A leucine on a target loop sits in the middle of a greasy patch, surrounded by side chains of the starting nanobody. The target is a type I restriction modification DNA specificity domain-containing protein from Opitutae, possibly just one domain of it.

Target sequence: MAGRYKAYPEYKDSEVGWLGAIPSLWRVTALKRLCCLRTGLTPPTSNQSHYSDEETDFPWFRPEDLTEELKDSRASKYLTEAGWSMMRPVPSDSVLICCIGTIGKAGYVSCEAVTNQQITAATFRENSRYYFYVVLAARSELNESATGNVLKILNSERLGGVYFPIPPLPEQKQIARFLDHETGKIDVRDWEPAEKGEE

Starting nanobody: QVQLVETGGGLVQAGGSLRLSCATSGFTFDNYIFGWYRQAPGKERELVASIVDEDFAAYADSVKGRFTISRDNAKNTISLEMNSLKPDDTAVYYCNIMSAADPRLQNWGQGTQVTVSS

Nothing here is measured: structures and binding outcomes are all computational predictions. Numbering runs sequentially along each chain, without an antibody scheme, and substitutions are always in the binder.

That leucine, target L151, meets binder I33, S50, V52, F56 and A58. Nearby, binder D30 and N31 hydrogen-bond to target T45 and T42, and binder D55 forms a salt bridge with target R62.

## Step 1: N31Y+M98V

With N31Y+M98V, the starting design is predicted to remain by far the better binder. In CDR1, N31 bonds to the backbone of target T42, while M98 in CDR3 rests against target I153. The variant cannot be placed reliably, so the cause is unclear.

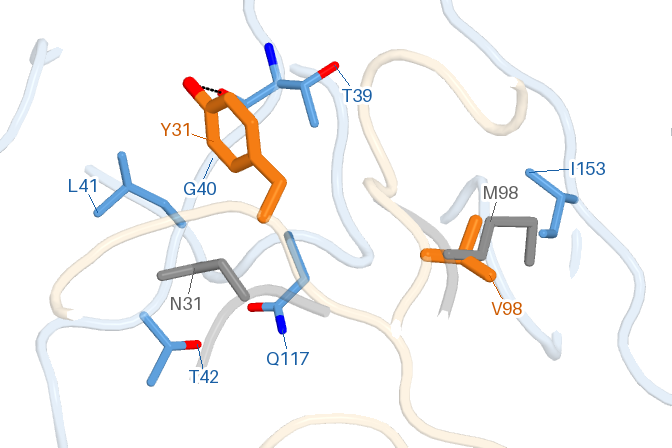
N31Y+M98V near target T39 to T42, Q117 and I153, with old side chains gray, new ones orange and target residues blue. Here and below, any dashes link polar atoms that lie close in one sampled model; the description keeps to bonds found in a majority of the models.

## Step 2: N31Y+F56N

The N31Y+F56N form is expected to grip less tightly. Y31 still touches target L41 but loses the T42 bond. In CDR2, N56 trades packing against target G101 and L151 for hydrogen bonds to target E64 and Q118. These apparently do not repay the losses, which include binder D30's bonds to target T45.

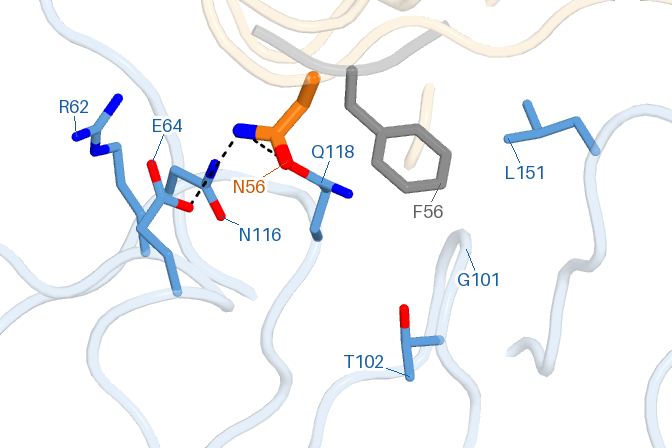
F56N with target E64, G101, Q118 and L151.

## Step 3: S50V+A58L

Relative to the start, S50V+A58L is predicted to bind far worse. Both CDR2 positions leave target L151 as the nanobody docks differently, with L58 against target E68 and L70. The new pair may fit the original patch poorly.

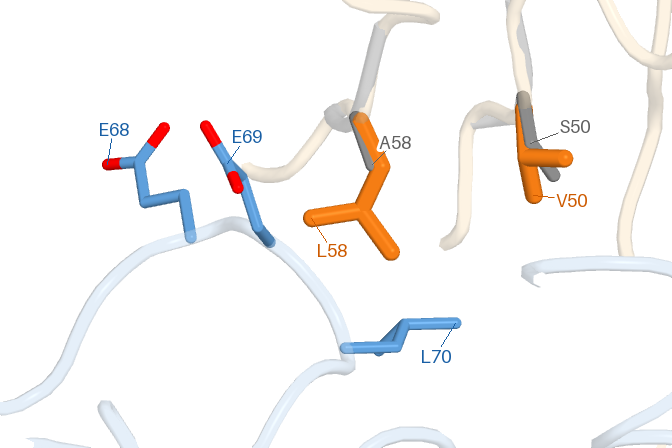
S50V+A58L near target E68, E69 and L70, with the old binder laid onto the new pose.

## Step 4: D30E+F56L

The D30E+F56L variant's modelled grip is far looser, and no dependable arrangement emerges. Glutamate keeps D30's charge, but its extra length could spoil the bonds to target T45. Losing the F56 ring beside target G101 may also matter.

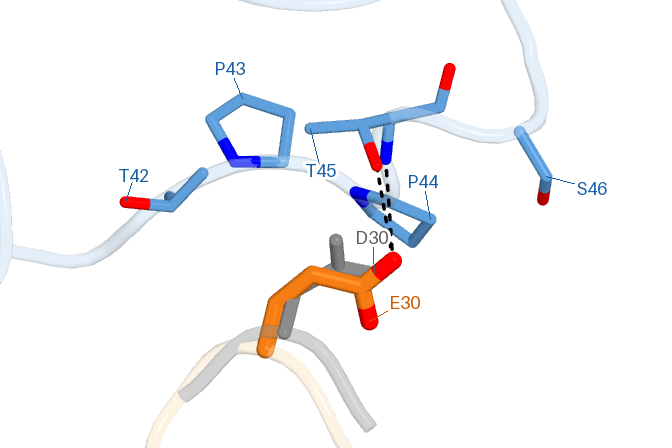
D30E beside target T42 to S46.

## Step 5: D30S+F34S

Carrying D30S+F34S, the computed complex appears less stable. The binder relocates, and S30 merely grazes target W18. Serine may not replace aspartate's bonding to target T45, although position 34, without lasting target contact in either form, could affect the fold.

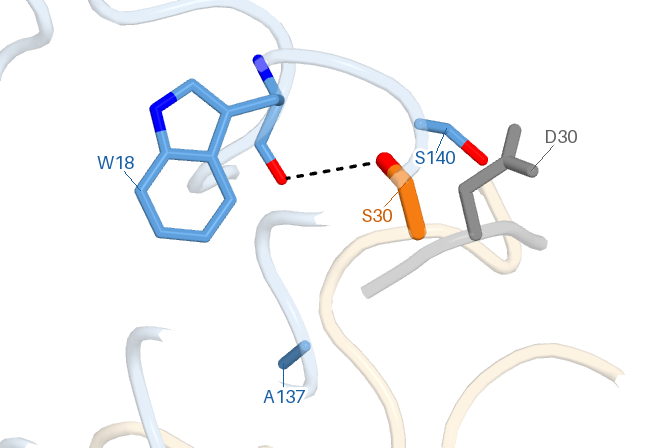
D30S near target W18, A137 and S140, with the old binder overlaid on the new pose.

## Step 6: A58V+M98R

With A58V+M98R, the starting design is predicted to be outperformed. V58 keeps alanine's contacts with target V150 and L151, perhaps filling that hydrophobic patch better. R98 only brushes target I153, where methionine packed, and binder F56 leaves target L151. Neither substitution can take sole credit, and both enter the best design so far.

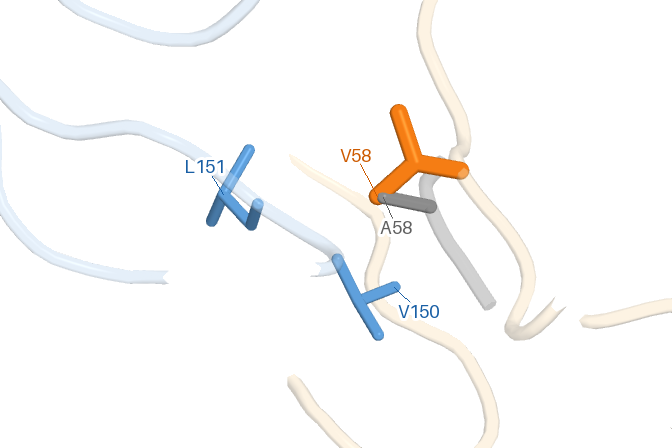
A58V with target V150 and L151.

## Step 7: V52K+D53E

The V52K+D53E form is expected to grip far less tightly. In CDR2, V52 nestles among target I100, Q118 and L151, while D53 engages target R62 and N116. A long, charged lysine probably suits valine's niche poorly. The nanobody moves, putting K52 and E53 against target A137 and S140.

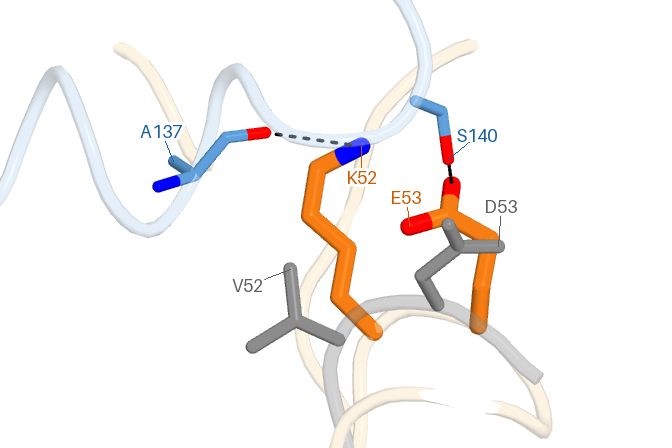
V52K+D53E with target A137 and S140, the old binder laid onto the new pose.

## Step 8: D53S+A101Q

Relative to the best design so far, D53S+A101Q is predicted to bind better. S53 exchanges the links to target R62 and N116 for a hydrogen bond to target Q118. In CDR3, Q101 bonds to the backbone of target G40, a plausible benefit of a longer, polar side chain where alanine had no regular partner. Both are kept.

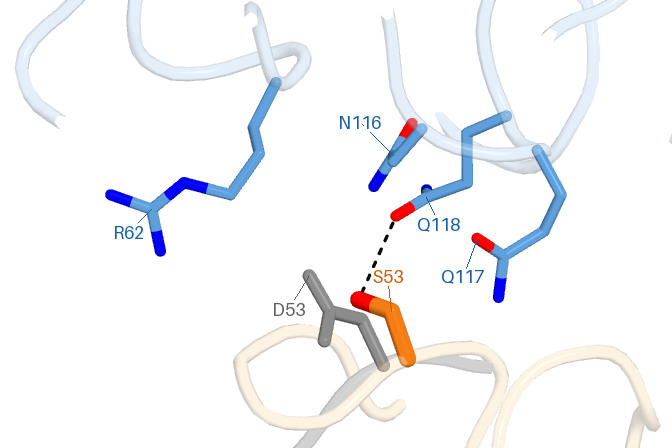
D53S with target R62 and N116 to Q118.

## Step 9: S50Y+A100V

The S50Y+A100V variant's predicted grip is far looser. Binder S50 lies just within reach of target L151, and binder A100 sits against target Q117. The bulkier replacements may crowd these spots, but there is no trustworthy structure to check.

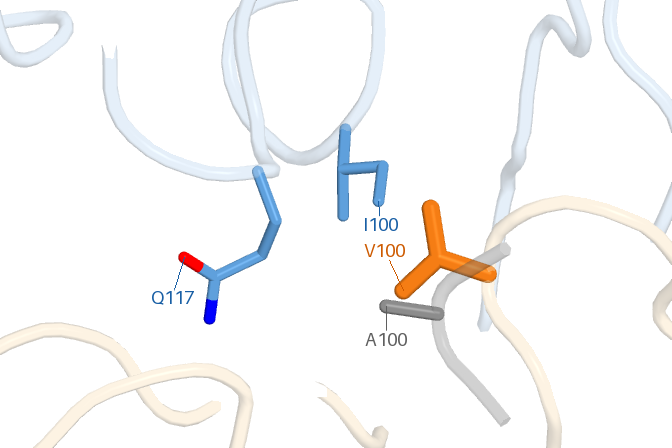
A100V with target I100 and Q117.

## Step 10: R98L+Q106D

Carrying R98L+Q106D, the modelled complex appears far less stable. L98 gains packing against target L151 and I153, while CDR3 position 106 stays off the interface. Elsewhere, binder S53 loses its bond to target Q118, and binder D30 and V52 lose some packing. A local gain can accompany an overall loss.

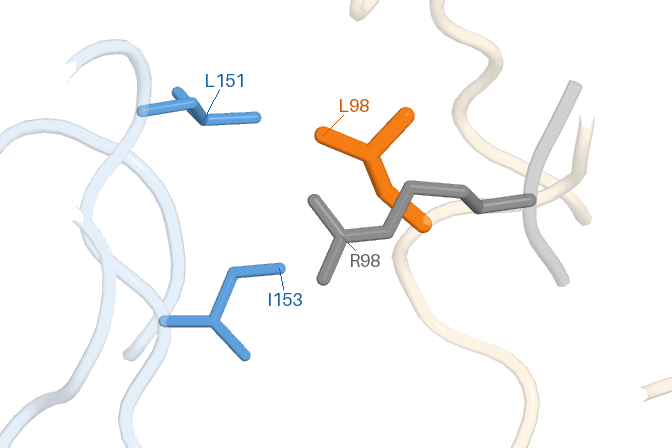
R98L with target L151 and I153.

## Step 11: T28D+F34K

With T28D+F34K, the best design so far is predicted to be outperformed. Neither CDR1 position holds the target before or after, so the effect seems indirect. In CDR3, P103 now meets target N155 and R104 forms a salt bridge with target E157, although binder D30 and F56 shed some packing. Both substitutions carry forward.

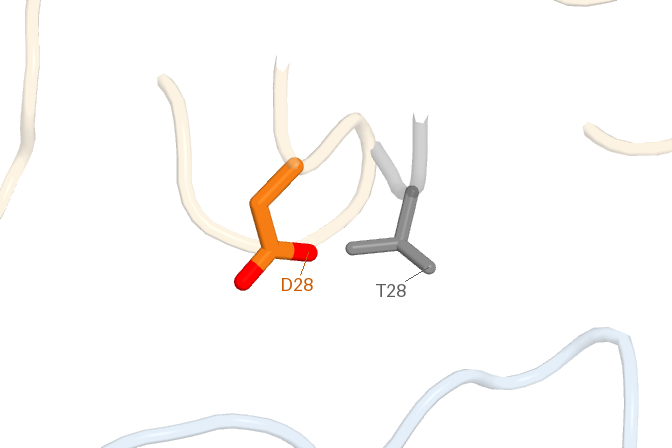
T28D, with the old binder overlaid on the new pose and no target residue close enough to draw.

## Step 12: S53D+R98I

The S53D+R98I form is expected to grip about as tightly. D53 bonds to target N116 instead of Q118, and I98 sits more fully against target I153 than arginine does. The exchanges may be neutral or may cancel, and neither is kept.

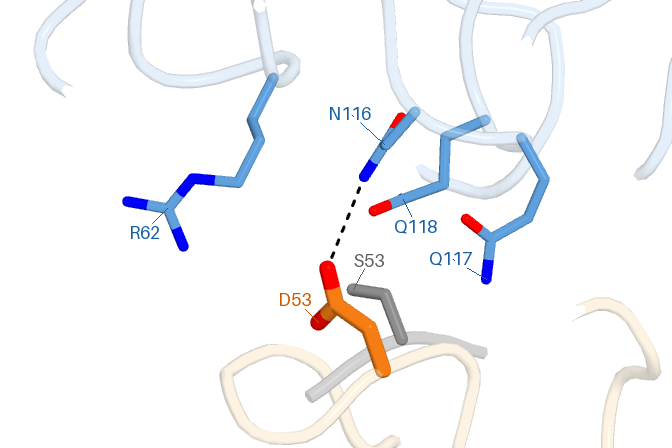
S53D with target R62 and N116 to Q118.

## Step 13: S50L+A100S

Relative to the best design so far, S50L+A100S is predicted to bind about the same. L50 closes on target L151, and S100 contacts target I100 rather than Q117. Binder Q101 switches its backbone partner from target G40 to S156. Gains and losses seem to balance, and the design stays unchanged.

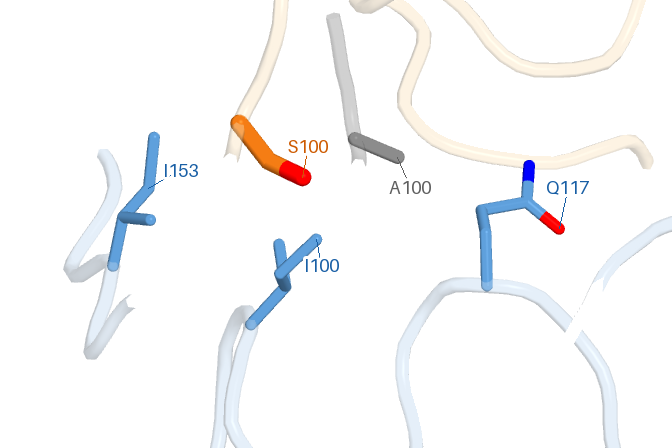
A100S with target I100, Q117 and I153.

## Step 14: E54L+Q101H

The E54L+Q101H variant's computed grip is looser. In CDR2, L54 leans on target T45, which glutamate only skimmed. H101 stays against target T39 but lacks the G40 bond. That loss may contribute, as may binder P103 and R104 releasing target N155 and E157.

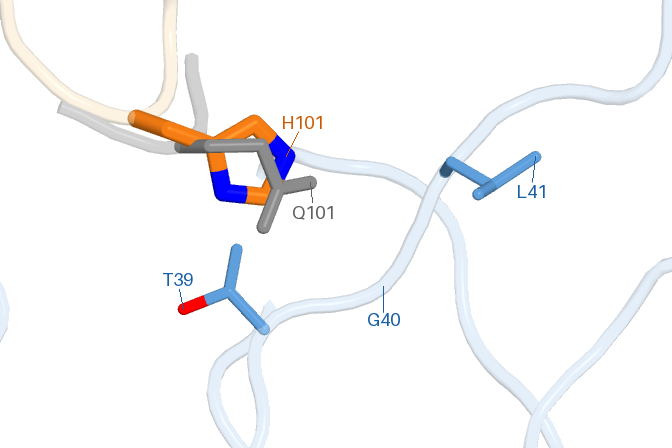
Q101H with target T39, G40 and L41.

## Step 15: D55Y+Q101S

Carrying D55Y+Q101S, the predicted complex appears far less stable. Tyrosine cannot keep the salt bridge to target R62, and serine is probably too short to reach target G40. The nanobody settles elsewhere, with Y55 at target R139 and S101 at target Y130.

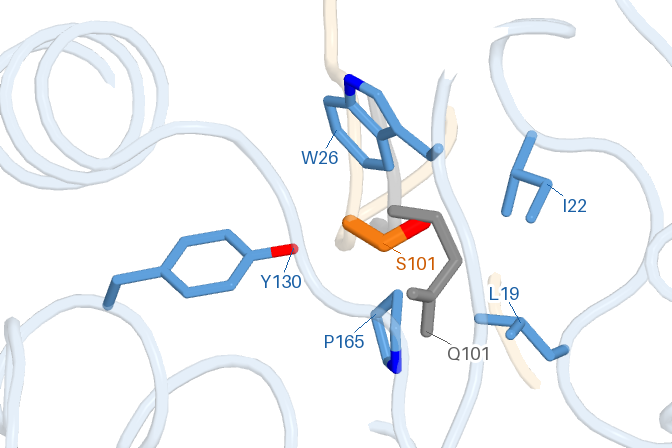
Q101S near target L19, W26 and Y130, with the old binder laid onto the new pose.

## Step 16: D55I+Y59F

With D55I+Y59F, the best design so far is predicted to remain much the better binder. Position 59 in CDR2 grazes target V150 either way. I55 removes the like-charge approach to target E64 but also the R62 salt bridge, suggesting that the attraction outweighs the repulsion.

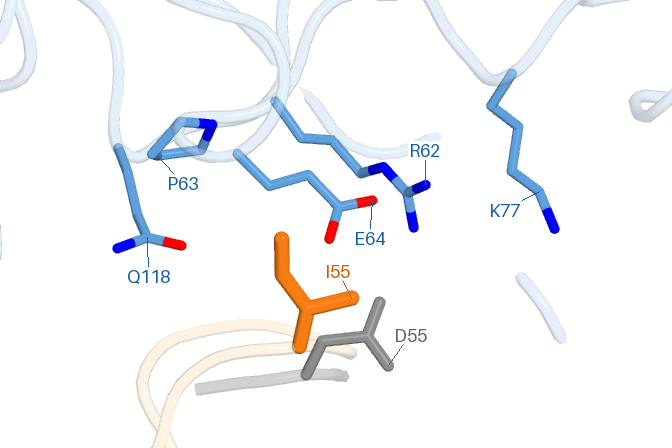
D55I with target R62, E64 and K77.

## Step 17: N31D+Q101L

The N31D+Q101L form is expected to grip far less tightly. D31 retains the bond to target T42's backbone but loses packing there and adds a charge. L101 touches target T39, yet its side chain cannot bond to target G40. This target loop may prefer neutral amides at both positions.

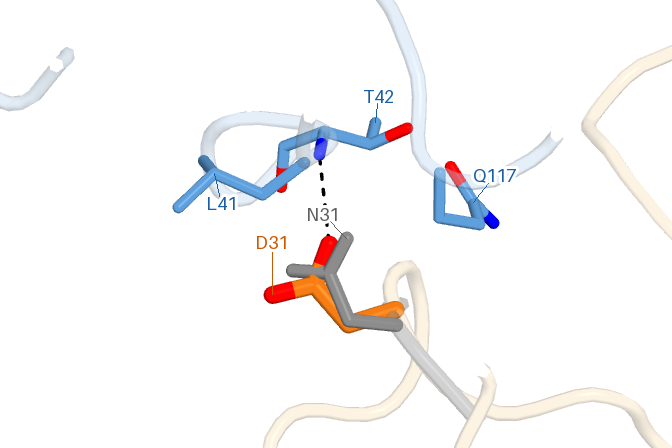
N31D with target L41, T42 and Q117.

## Step 18: D28T+Q101G

Relative to the best design so far, D28T+Q101G is predicted to bind far worse. Position 28 remains without a stable partner, while glycine removes the side chain that reached target T39 and G40, perhaps freeing CDR3. The binder shifts, its G101 backbone bonds to target L19 and Y130, and its D55 parts from target R62.

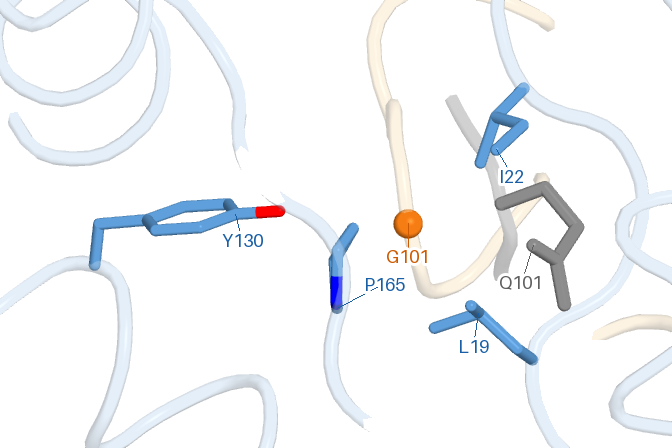
Q101G near target L19, I22 and Y130, with the old binder overlaid on the new pose.

## The resulting design

The overall best comes from step 11 and carries T28D+F34K+D53S+A58V+M98R+A101Q. It is predicted to bind far better than the start, through a confidently modelled interface.

Final sequence: QVQLVETGGGLVQAGGSLRLSCATSGFDFDNYIKGWYRQAPGKERELVASIVSEDFAVYADSVKGRFTISRDNAKNTISLEMNSLKPDDTAVYYCNIRSAQDPRLQNWGQGTQVTVSS

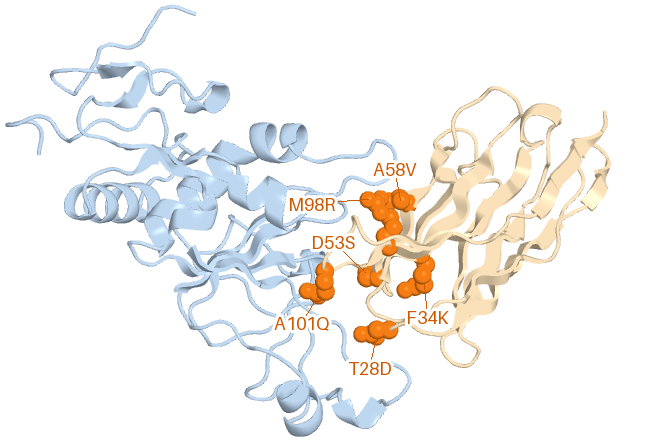
The final complex, with the target pale blue, the binder pale orange and side chains that differ from the start as orange spheres.

## What this target wants

Because substitutions come in pairs, preferences at single positions are inferences. Along the target's T39 to T45 stretch, the predictions favor polar side chains that bond to backbone: binder D30, N31 and Q101. Around target I100, G101, V150 and L151, they favor hydrophobic cover from binder I33, L47, V52, F56 and V58. Acidic binder D55 pairs with target R62, and basic binder R104 with target E157, a bridge that appears with T28D+F34K.

There is some latitude, since S53D+R98I and S50L+A100S each leave predicted binding about level. The predictions argue against designs with tyrosine at binder position 31 or 50, lysine at 52, or a replacement for D30, D55 or Q101. Above all, they disfavor gaining hydrophobic contact at the cost of the polar links around the patch.